The starting design is a 71-residue minibinder against the ribosome maturation factor RimM from Pedobacter rhizosphaerae. Every structure here is a computed model, and every change in binding is a prediction that no experiment has checked.

Target sequence: MKHEEAFYVGYITKTKGLKGEVQVFFEFDDYEQLDFDVVFADMNGKLVPYFVASAKLHPNKTGYFNFDDVDHIDKAQPLLKKKLYLPLSQMPEHDADEFFYTDLKGFTAVDETLGELGEILEVNEYPQQFVATVMYRETEILFPLNEDFIVEIDDEEKVLNLDLPEGLLDIYLSN

Starting binder: QPFFFKSLEEFEEAIQKRFDYLFSRYQILKQKIENDGKASEKELRRAIEGLYFLLNLYEIQKERFEKQEQQ

Folding the sequences together gives this model.
Amino acid sequence: MKHEEAFYVGYITKTKGLKGEVQVFFEFDDYEQLDFDVVFADMNGKLVPYFVASAKLHPNKTGYFNFDDVDHIDKAQPLLKKKLYLPLSQMPEHDADEFFYTDLKGFTAVDETLGELGEILEVNEYPQQFVATVMYRETEILFPLNEDFIVEIDDEEKVLNLDLPEGLLDIYLSN
Amino acid sequence: QPFFFKSLEEFEEAIQKRFDYLFSRYQILKQKIENDGKASEKELRRAIEGLYFLLNLYEIQKERFEKQEQQ
């Protein structure tokens, strides 16, 4: 498992008892939606799999884990302070959407009708949608981002091709 | 100038005009889907997303105008 194929969820804070149970602090806000069948610990720059025998999650971003073959405190001690990861494929849809749209910052937006809109300076989440900000002809304009308006993402050239609804940006052009 | 409209009233009139147009289009598309089927569902989603955007834009720009008047 490479780090680029995983996402960070938290780290082991301490051992609990003598039978290898560890306490985990979660830094991934939606940790209760995650599936903890196997986790990957960062052991000196390498992601090492640990199969979860049991996990108890608590509301204060804390969990108590037992791993297969980690059945004594001596085996748990080397795991202290180690960062834990899950496969990127397990990321919840909302969290993946937030990452996806905010990662478009820096792309040049090009609309099929209006042509080049400019470099995306910000992407913010509002009720029901993500909204991008560009500087178009020295004026700050906003437009929505979602799958229905995106035609193509050219990651090599950093170009976002859009097909915005007809007339949507006319409010900026009515002067 | 980061914004084209000189007053909140001018902005409100412009955005109301755009909202009324898209809302009218939304109602037409909704009827077509109920009568004629699936061909317009993507157009309906696009209209709904446009309406959400106009509501968000209104709140964002209204706050900017209100801050300007407090200075």

Below, residues numbered above 100 belong to the target, and the rest to the binder. The binder's second helix makes most of the contacts. Its Phe53 rests on target Val131, Leu142, Phe143, Pro144 and Leu168, while Arg45, Arg46 and Arg64 form salt bridges with Asp148, Asp163 and Glu140, respectively. The first helix and N-terminal loop gather around target Ile171. Each round edits the baseline, meaning the best design so far.

## Round 1: the N-terminal loop

What happens when P2M/F4L changes two loop side chains?

Prediction: Affinity stays about the same. Met2 packs against target Glu140, which Pro2 only grazes. Leu4 keeps Phe4's contact with Tyr172 but loses Thr139 and a backbone hydrogen bond to Asn175. Gain and loss may cancel, and the baseline stands.

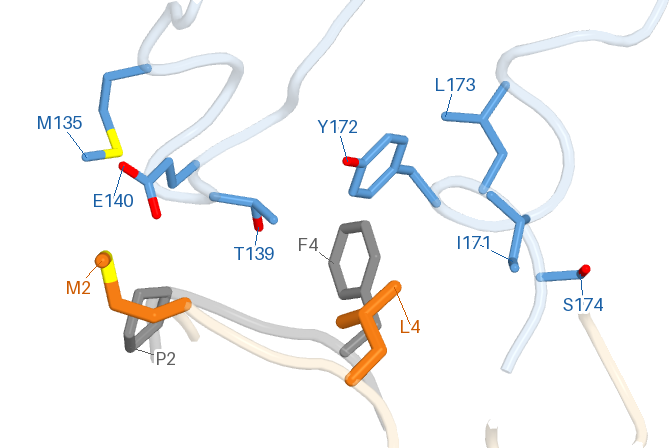
P2M/F4L near target Thr139, Glu140 and Tyr172, with old side chains in gray, new ones in orange and target residues in blue. Here and below, any dashes link polar atoms that lie close in one sampled model; the text goes by what most predictions agree on, which may be fewer bonds.

## Round 2: a ring at 57

How does L57F, an aromatic replacement in the second helix, fare?

Prediction: Affinity falls. Phe57 touches target Ile171 and Tyr172 just as leucine does, but Phe4 loses its packing on Thr139 and Tyr172, and Ala14 leaves Ile171. The larger ring may unsettle its neighbors, and Leu57 stays.

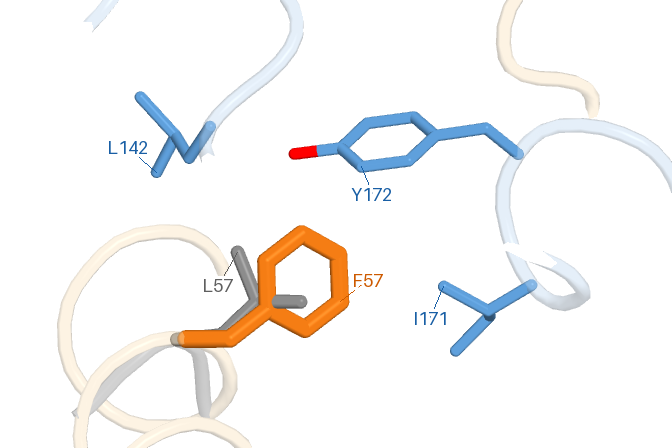
L57F beside target Leu142, Ile171 and Tyr172.

## Round 3: a hydroxyl and a charge

What does F4Y/I60R do, adding a hydroxyl to the loop and a positive charge to the second helix?

Prediction: The effect on binding is negative, and the pair is dropped. In the baseline, Phe4 lies against target Thr139 and Tyr172, and Ile60 against Tyr126 and Leu142. The variant cannot be placed reliably on the target, so its contacts offer no explanation.

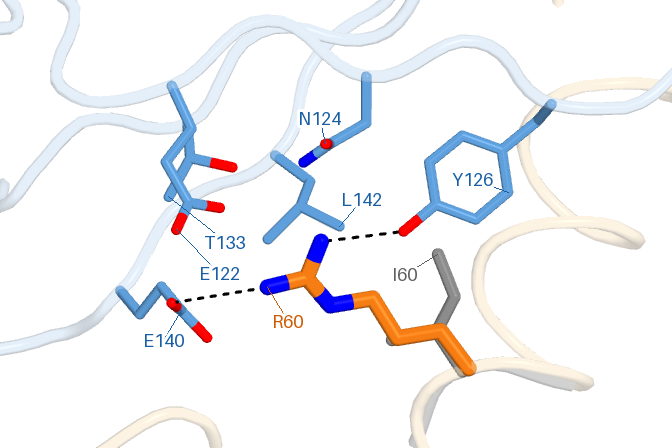
I60R near target Tyr126, Glu140 and Leu142.

## Round 4: the middle of the second helix

Does E49L/F53Y/L54Y shift the balance?

Prediction: Affinity is essentially unchanged. Leu49 gives up glutamate's side-chain hydrogen bonds to target Gln129 and Asn146. Tyr53 loses Val131 but hydrogen-bonds to Tyr172 and the Leu142 backbone. Tyr54 packs on Leu168 and Ile171 and bonds to the Leu168 backbone, where leucine makes only slight contact. These trades may offset one another, and none is kept.

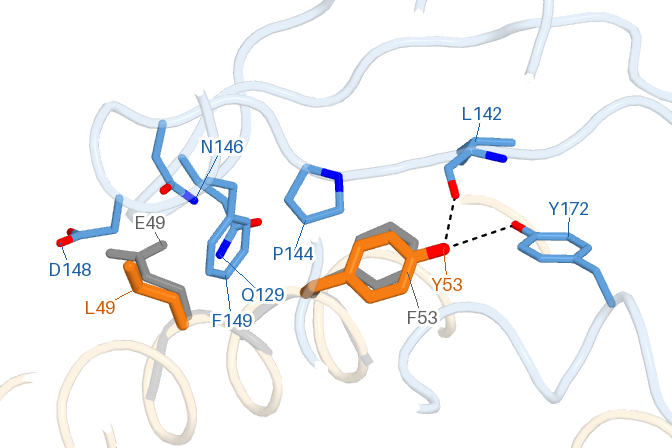
E49L/F53Y among target Gln129, Leu142, Asn146, Phe149 and Tyr172.

## Round 5: a side chain at 50

What follows when G50F replaces a glycine in the second helix?

Prediction: Affinity rises. Gly50 hardly reaches target Phe149 and Leu168, whereas Phe50 lies across Pro165, Gly167 and Leu168. Covering this largely nonpolar patch probably outweighs the loss of Phe11 and Ala14 from Ile171 and of Glu49's hydrogen bond to Asn146. G50F enters the baseline.

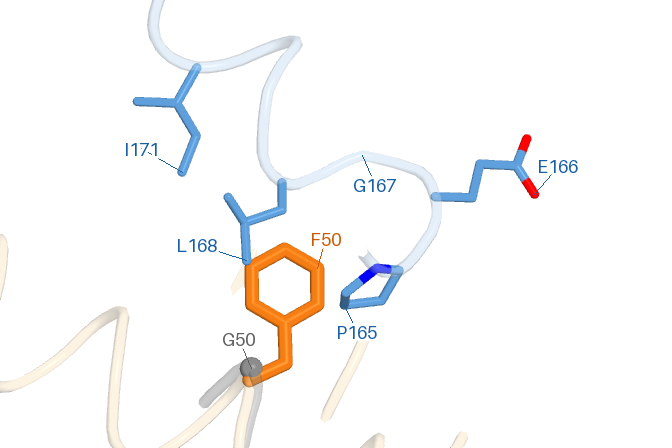
G50F beside target Pro165, Gly167 and Leu168.

## Round 6: histidine at 60

How does the second helix respond to I60H?

Prediction: Affinity is lower. Ile60 packs on target Tyr126 and Leu142, while His60 keeps Leu142 and exchanges the Tyr126 packing for a hydrogen bond. That bond apparently does not replace the snug nonpolar fit of isoleucine, which stays.

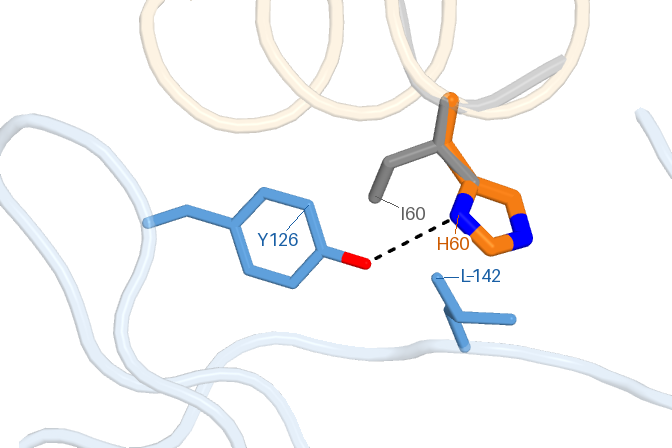
I60H beside target Tyr126 and Leu142.

## Round 7: proline and glycine

What comes of F4P/E49G, one edit in the loop and one in the second helix?

Prediction: The effect on binding is positive, and both edits are carried forward. Phe4 has no stable target contact in this baseline, but Pro4 packs on Tyr172, as Leu57 now does again. Gly49 keeps the backbone hydrogen bond to Gln129 while shedding glutamate's side-chain contacts. Proline may steady the loop, and removing a negative charge near target Asp148 may help, but their shares cannot be separated.

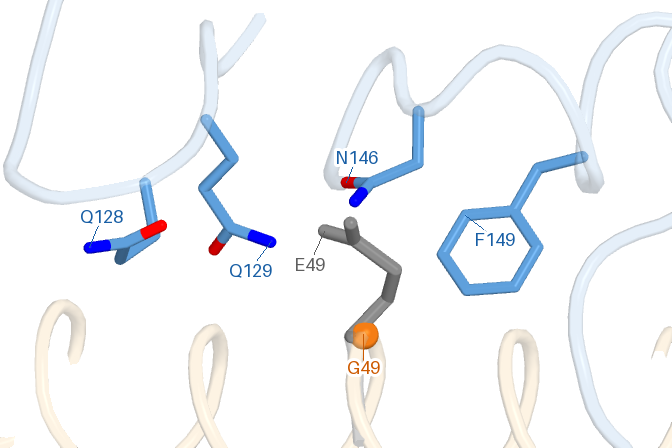
E49G near target Gln129, Asn146 and Phe149.

## Round 8: the first helix

Which way does F11Y/R18S move the design?

Prediction: Affinity drops, so the baseline holds. Tyr11 loses phenylalanine's faint contact with target Ile171, and Ser18 only brushes the residue that Arg18 packs against. Phe50 also loses Gly167. Reduced cover of Ile171 is a plausible cause, though neither edit is tested alone.

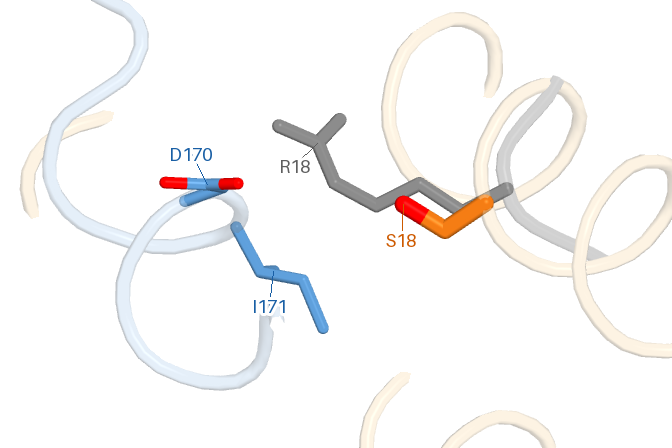
R18S near target Asp170 and Ile171.

## Round 9: glutamine at 52

Does it matter if Y52Q swaps a ring for an amide in the second helix?

Prediction: Affinity hardly moves. Tyr52 packs against target Gln128, and Gln52 hydrogen-bonds to it instead. This polar loop residue seems to accept either partner, and Tyr52 remains.

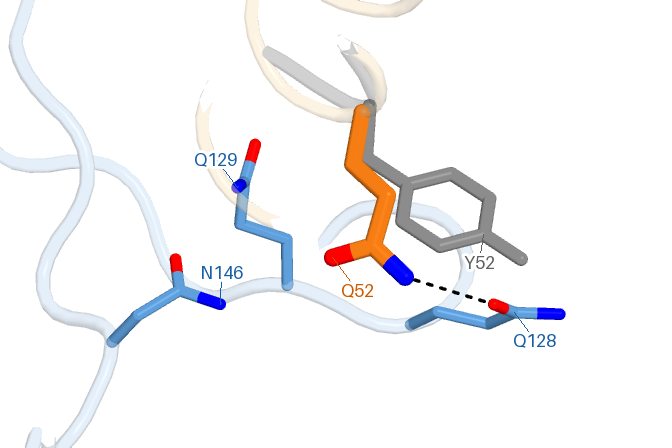
Y52Q near target Gln128, Gln129 and Asn146.

## Round 10: the loop and first helix

What is the effect of enlarging three side chains with F5W/A14I/F23Y?

Prediction: Affinity is higher, and all three join the baseline. Trp5 keeps Phe5's packing on target Ile171, adds Tyr172 and hydrogen-bonds to the Ile171 backbone, something a phenylalanine ring cannot do. Ile14 just reaches Ile171, and position 23 still has no lasting target contact. Pro2 gains packing on Met135 and Glu140 and a backbone hydrogen bond with Glu140, although Phe3 and Leu57 lose packing. A better seated loop may explain the gain, but no single edit can be credited.

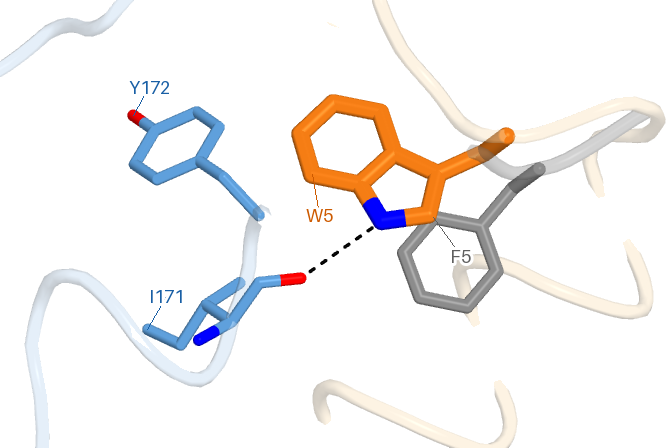
F5W beside target Ile171 and Tyr172.

## Round 11: lysine at 64

What happens when R64K exchanges one positive side chain for another in the second helix?

Prediction: Affinity falls, and Arg64 is retained. Both side chains form a salt bridge with target Glu140, but with lysine, Pro2 loses Met135. Arginine's broader charged group may better organize this corner, where the binder's loop also meets Glu140.

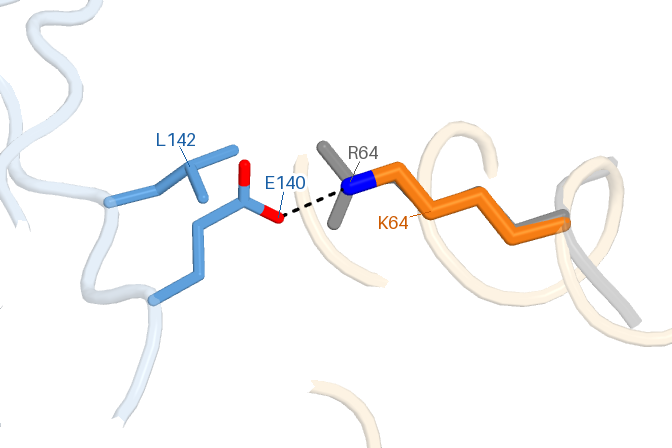
R64K beside target Glu140 and Leu142.

## Round 12: edits on both helices

How does I14V/R46M/I60V compare with the baseline?

Prediction: The effect on binding is negative, and the edits are discarded. Val14 and Val60 keep the same target partners as the isoleucines. Met46 still packs on Asp148 and Phe149, but lacks arginine's salt bridge with Asp163 and hydrogen bonds to the Asp148 and Asp163 backbones. Pro2 loses Met135. The missing polar network is the likeliest cause, though it is not isolated.

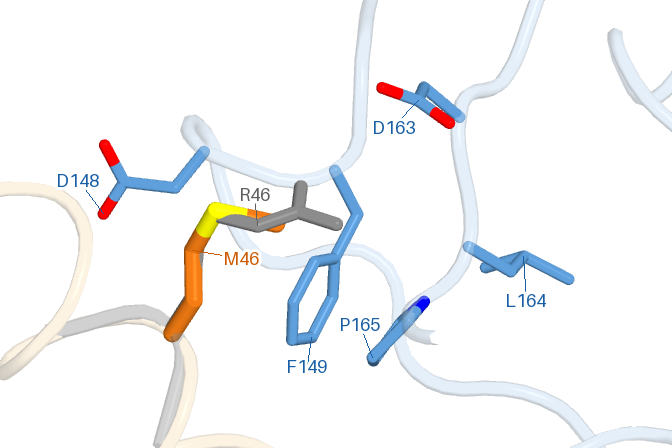
R46M near target Asp148, Phe149 and Asp163.

## Round 13: two lysines

What does Q27K/R64K do, with a lysine on each helix?

Prediction: Affinity is lower, leaving the baseline in place. Position 27 has no steady target contact before or after. Lys64 keeps the Glu140 salt bridge, but Pro2 loses Met135 and its backbone bond with Glu140. Given round 11, R64K could account for the decline.

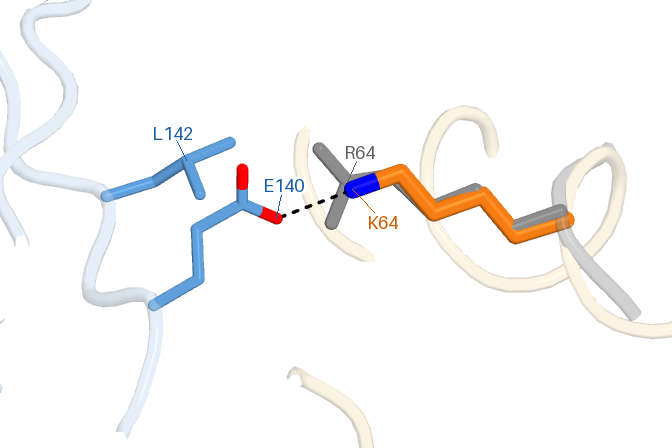
R64K near target Glu140 and Leu142.

## Round 14: valine at 33

Does I33V, one carbon shorter in the first helix, make a difference?

Prediction: Affinity holds roughly level, and the edit is not adopted. Neither side chain engages the target. Arg18 loses Ile171 and Phe50 loses Gly167, with no evident cost.

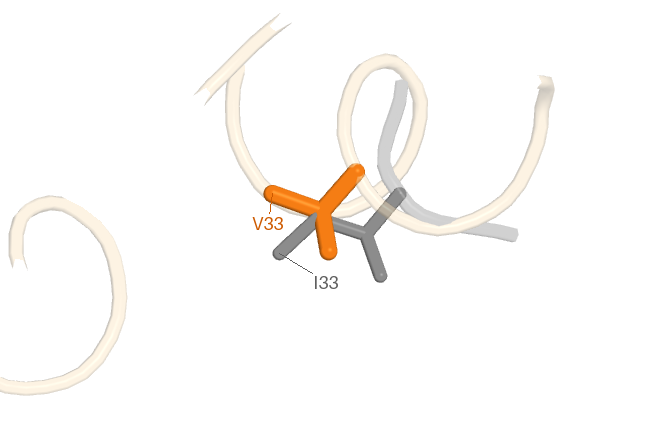
I33V, with no target residue close enough to draw.

## Round 15: valine at 57

How does the design take L57V?

Prediction: Affinity declines, so Leu57 stays. Both side chains only skim target Leu142, Ile171 and Tyr172. Ile15 gains Ile171, but Arg18 loses it, and Pro2 loses Met135 and its backbone bond with Glu140. Since phenylalanine also fares worse, leucine's shape may suit the surrounding packing; valine is also a poorer helix former.

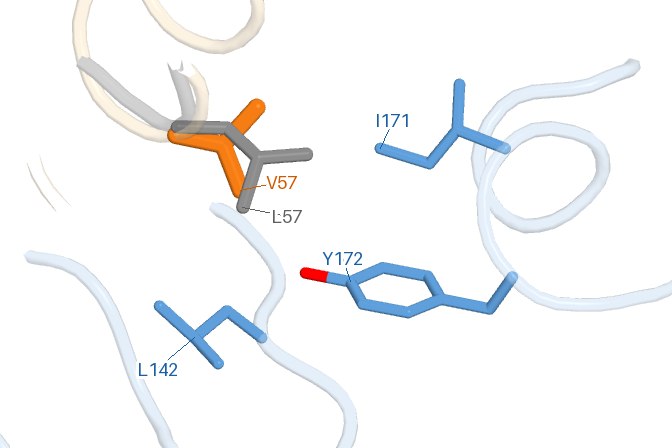
L57V near target Leu142, Ile171 and Tyr172.

## Round 16: two sites on the second helix

What results from K42R/L57Q?

Prediction: Affinity falls sharply, and neither edit is kept. Arg42 hydrogen-bonds to the backbone of target Asp148, where Lys42 packs. Gln57 touches Ile171 and Tyr172 more closely than leucine and hydrogen-bonds to Tyr172, yet Pro2 again loses Met135 and its Glu140 backbone bond. Placing a polar amide among nonpolar neighbors may be costly, though K42R could contribute.

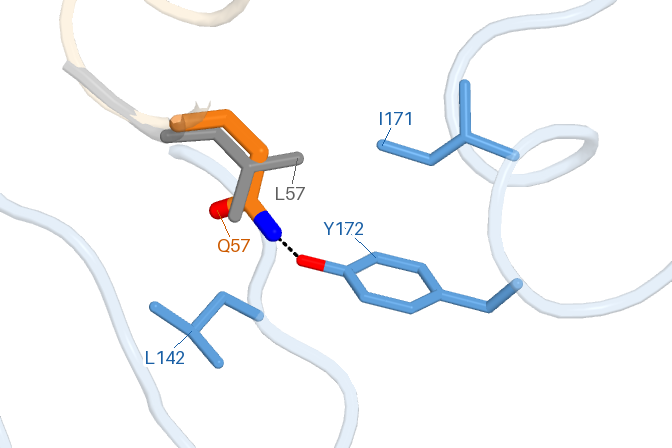
L57Q beside target Leu142, Ile171 and Tyr172.

## Round 17: lysine at 27

What does Q27K do by itself?

Prediction: Affinity is about the same, and the baseline is unchanged. Neither glutamine nor lysine holds a target contact from this first-helix position, which supports attributing the decline in round 13 to R64K.

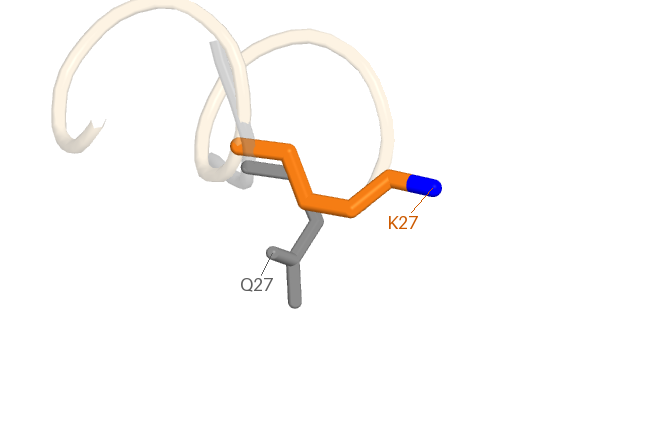
Q27K, with no target residue near enough to show.

## Round 18: along the second helix

Where does R46S/N56L/I60K leave the design?

Prediction: Affinity is much lower, and the set is dropped. Ser46 loses arginine's network with target Asp148 and Asp163 and scarcely reaches Phe149. Leu56 keeps Tyr126 but loses asparagine's hydrogen bonds to Gln129 and the Pro127 backbone. Lys60, like histidine earlier, trades Tyr126 packing for a hydrogen bond. Several anchors appear to weaken together.

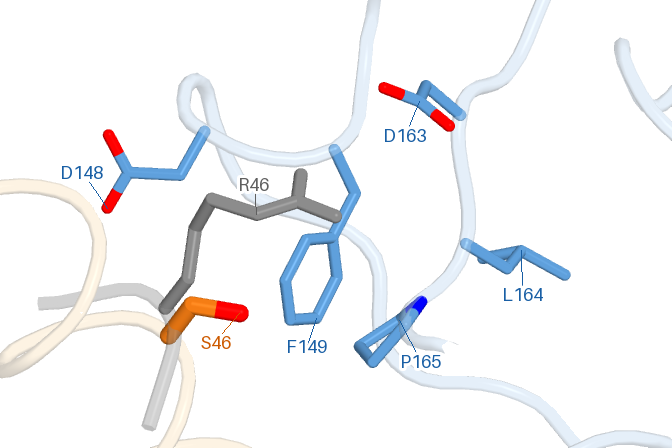
R46S near target Asp148, Phe149 and Asp163.

## What this target wants

The best design comes from round 10 and carries F4P/F5W/A14I/F23Y/E49G/G50F. Its predicted affinity is far higher than the starting design's, and its interface is modelled with confidence.

Final binder: QPFPWKSLEEFEEIIQKRFDYLYSRYQILKQKIENDGKASEKELRRAIGFLYFLLNLYEIQKERFEKQEQQ

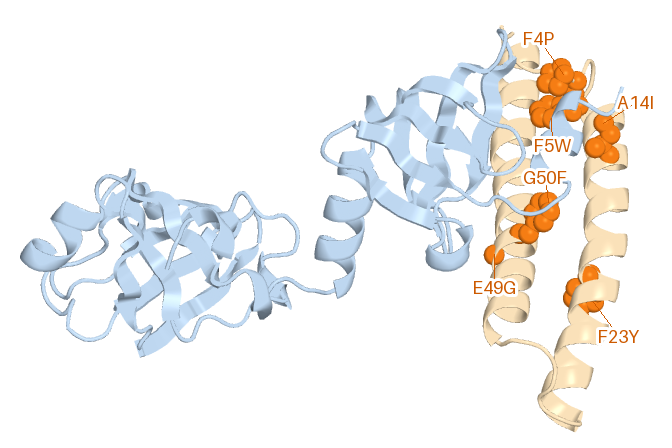
The final complex, with the target pale blue, the binder pale orange and side chains that differ from the start as orange spheres.

The predictions favor a nonpolar center on the binder's second helix: an aromatic at 53 over target Leu142, Pro144 and Leu168, phenylalanine at 50 over Pro165 and Leu168, leucine at 57 and isoleucine at 60. G50F is the only gain traced to a single edit.

Around that center, they favor keeping Arg46 at target Asp148 and Asp163, Arg64 at Glu140, Asn56 at Pro127 and Gln129, and Arg18 against Ile171. Of these, only Arg64 is tested alone, and Arg45's salt bridge with Asp148 is never tested. Pro4 and Trp5 against the target's Ile171 and Tyr172 patch, and glycine at 49, are favored as parts of combined edits. Positions 27, 33 and 52 tolerate the substitutions tried.

The predictions argue against resizing Leu57, putting polar side chains at 57 or 60, removing the arginine at 46 or substituting lysine at 64. In these models, a new hydrogen bond seldom makes up for disturbed packing.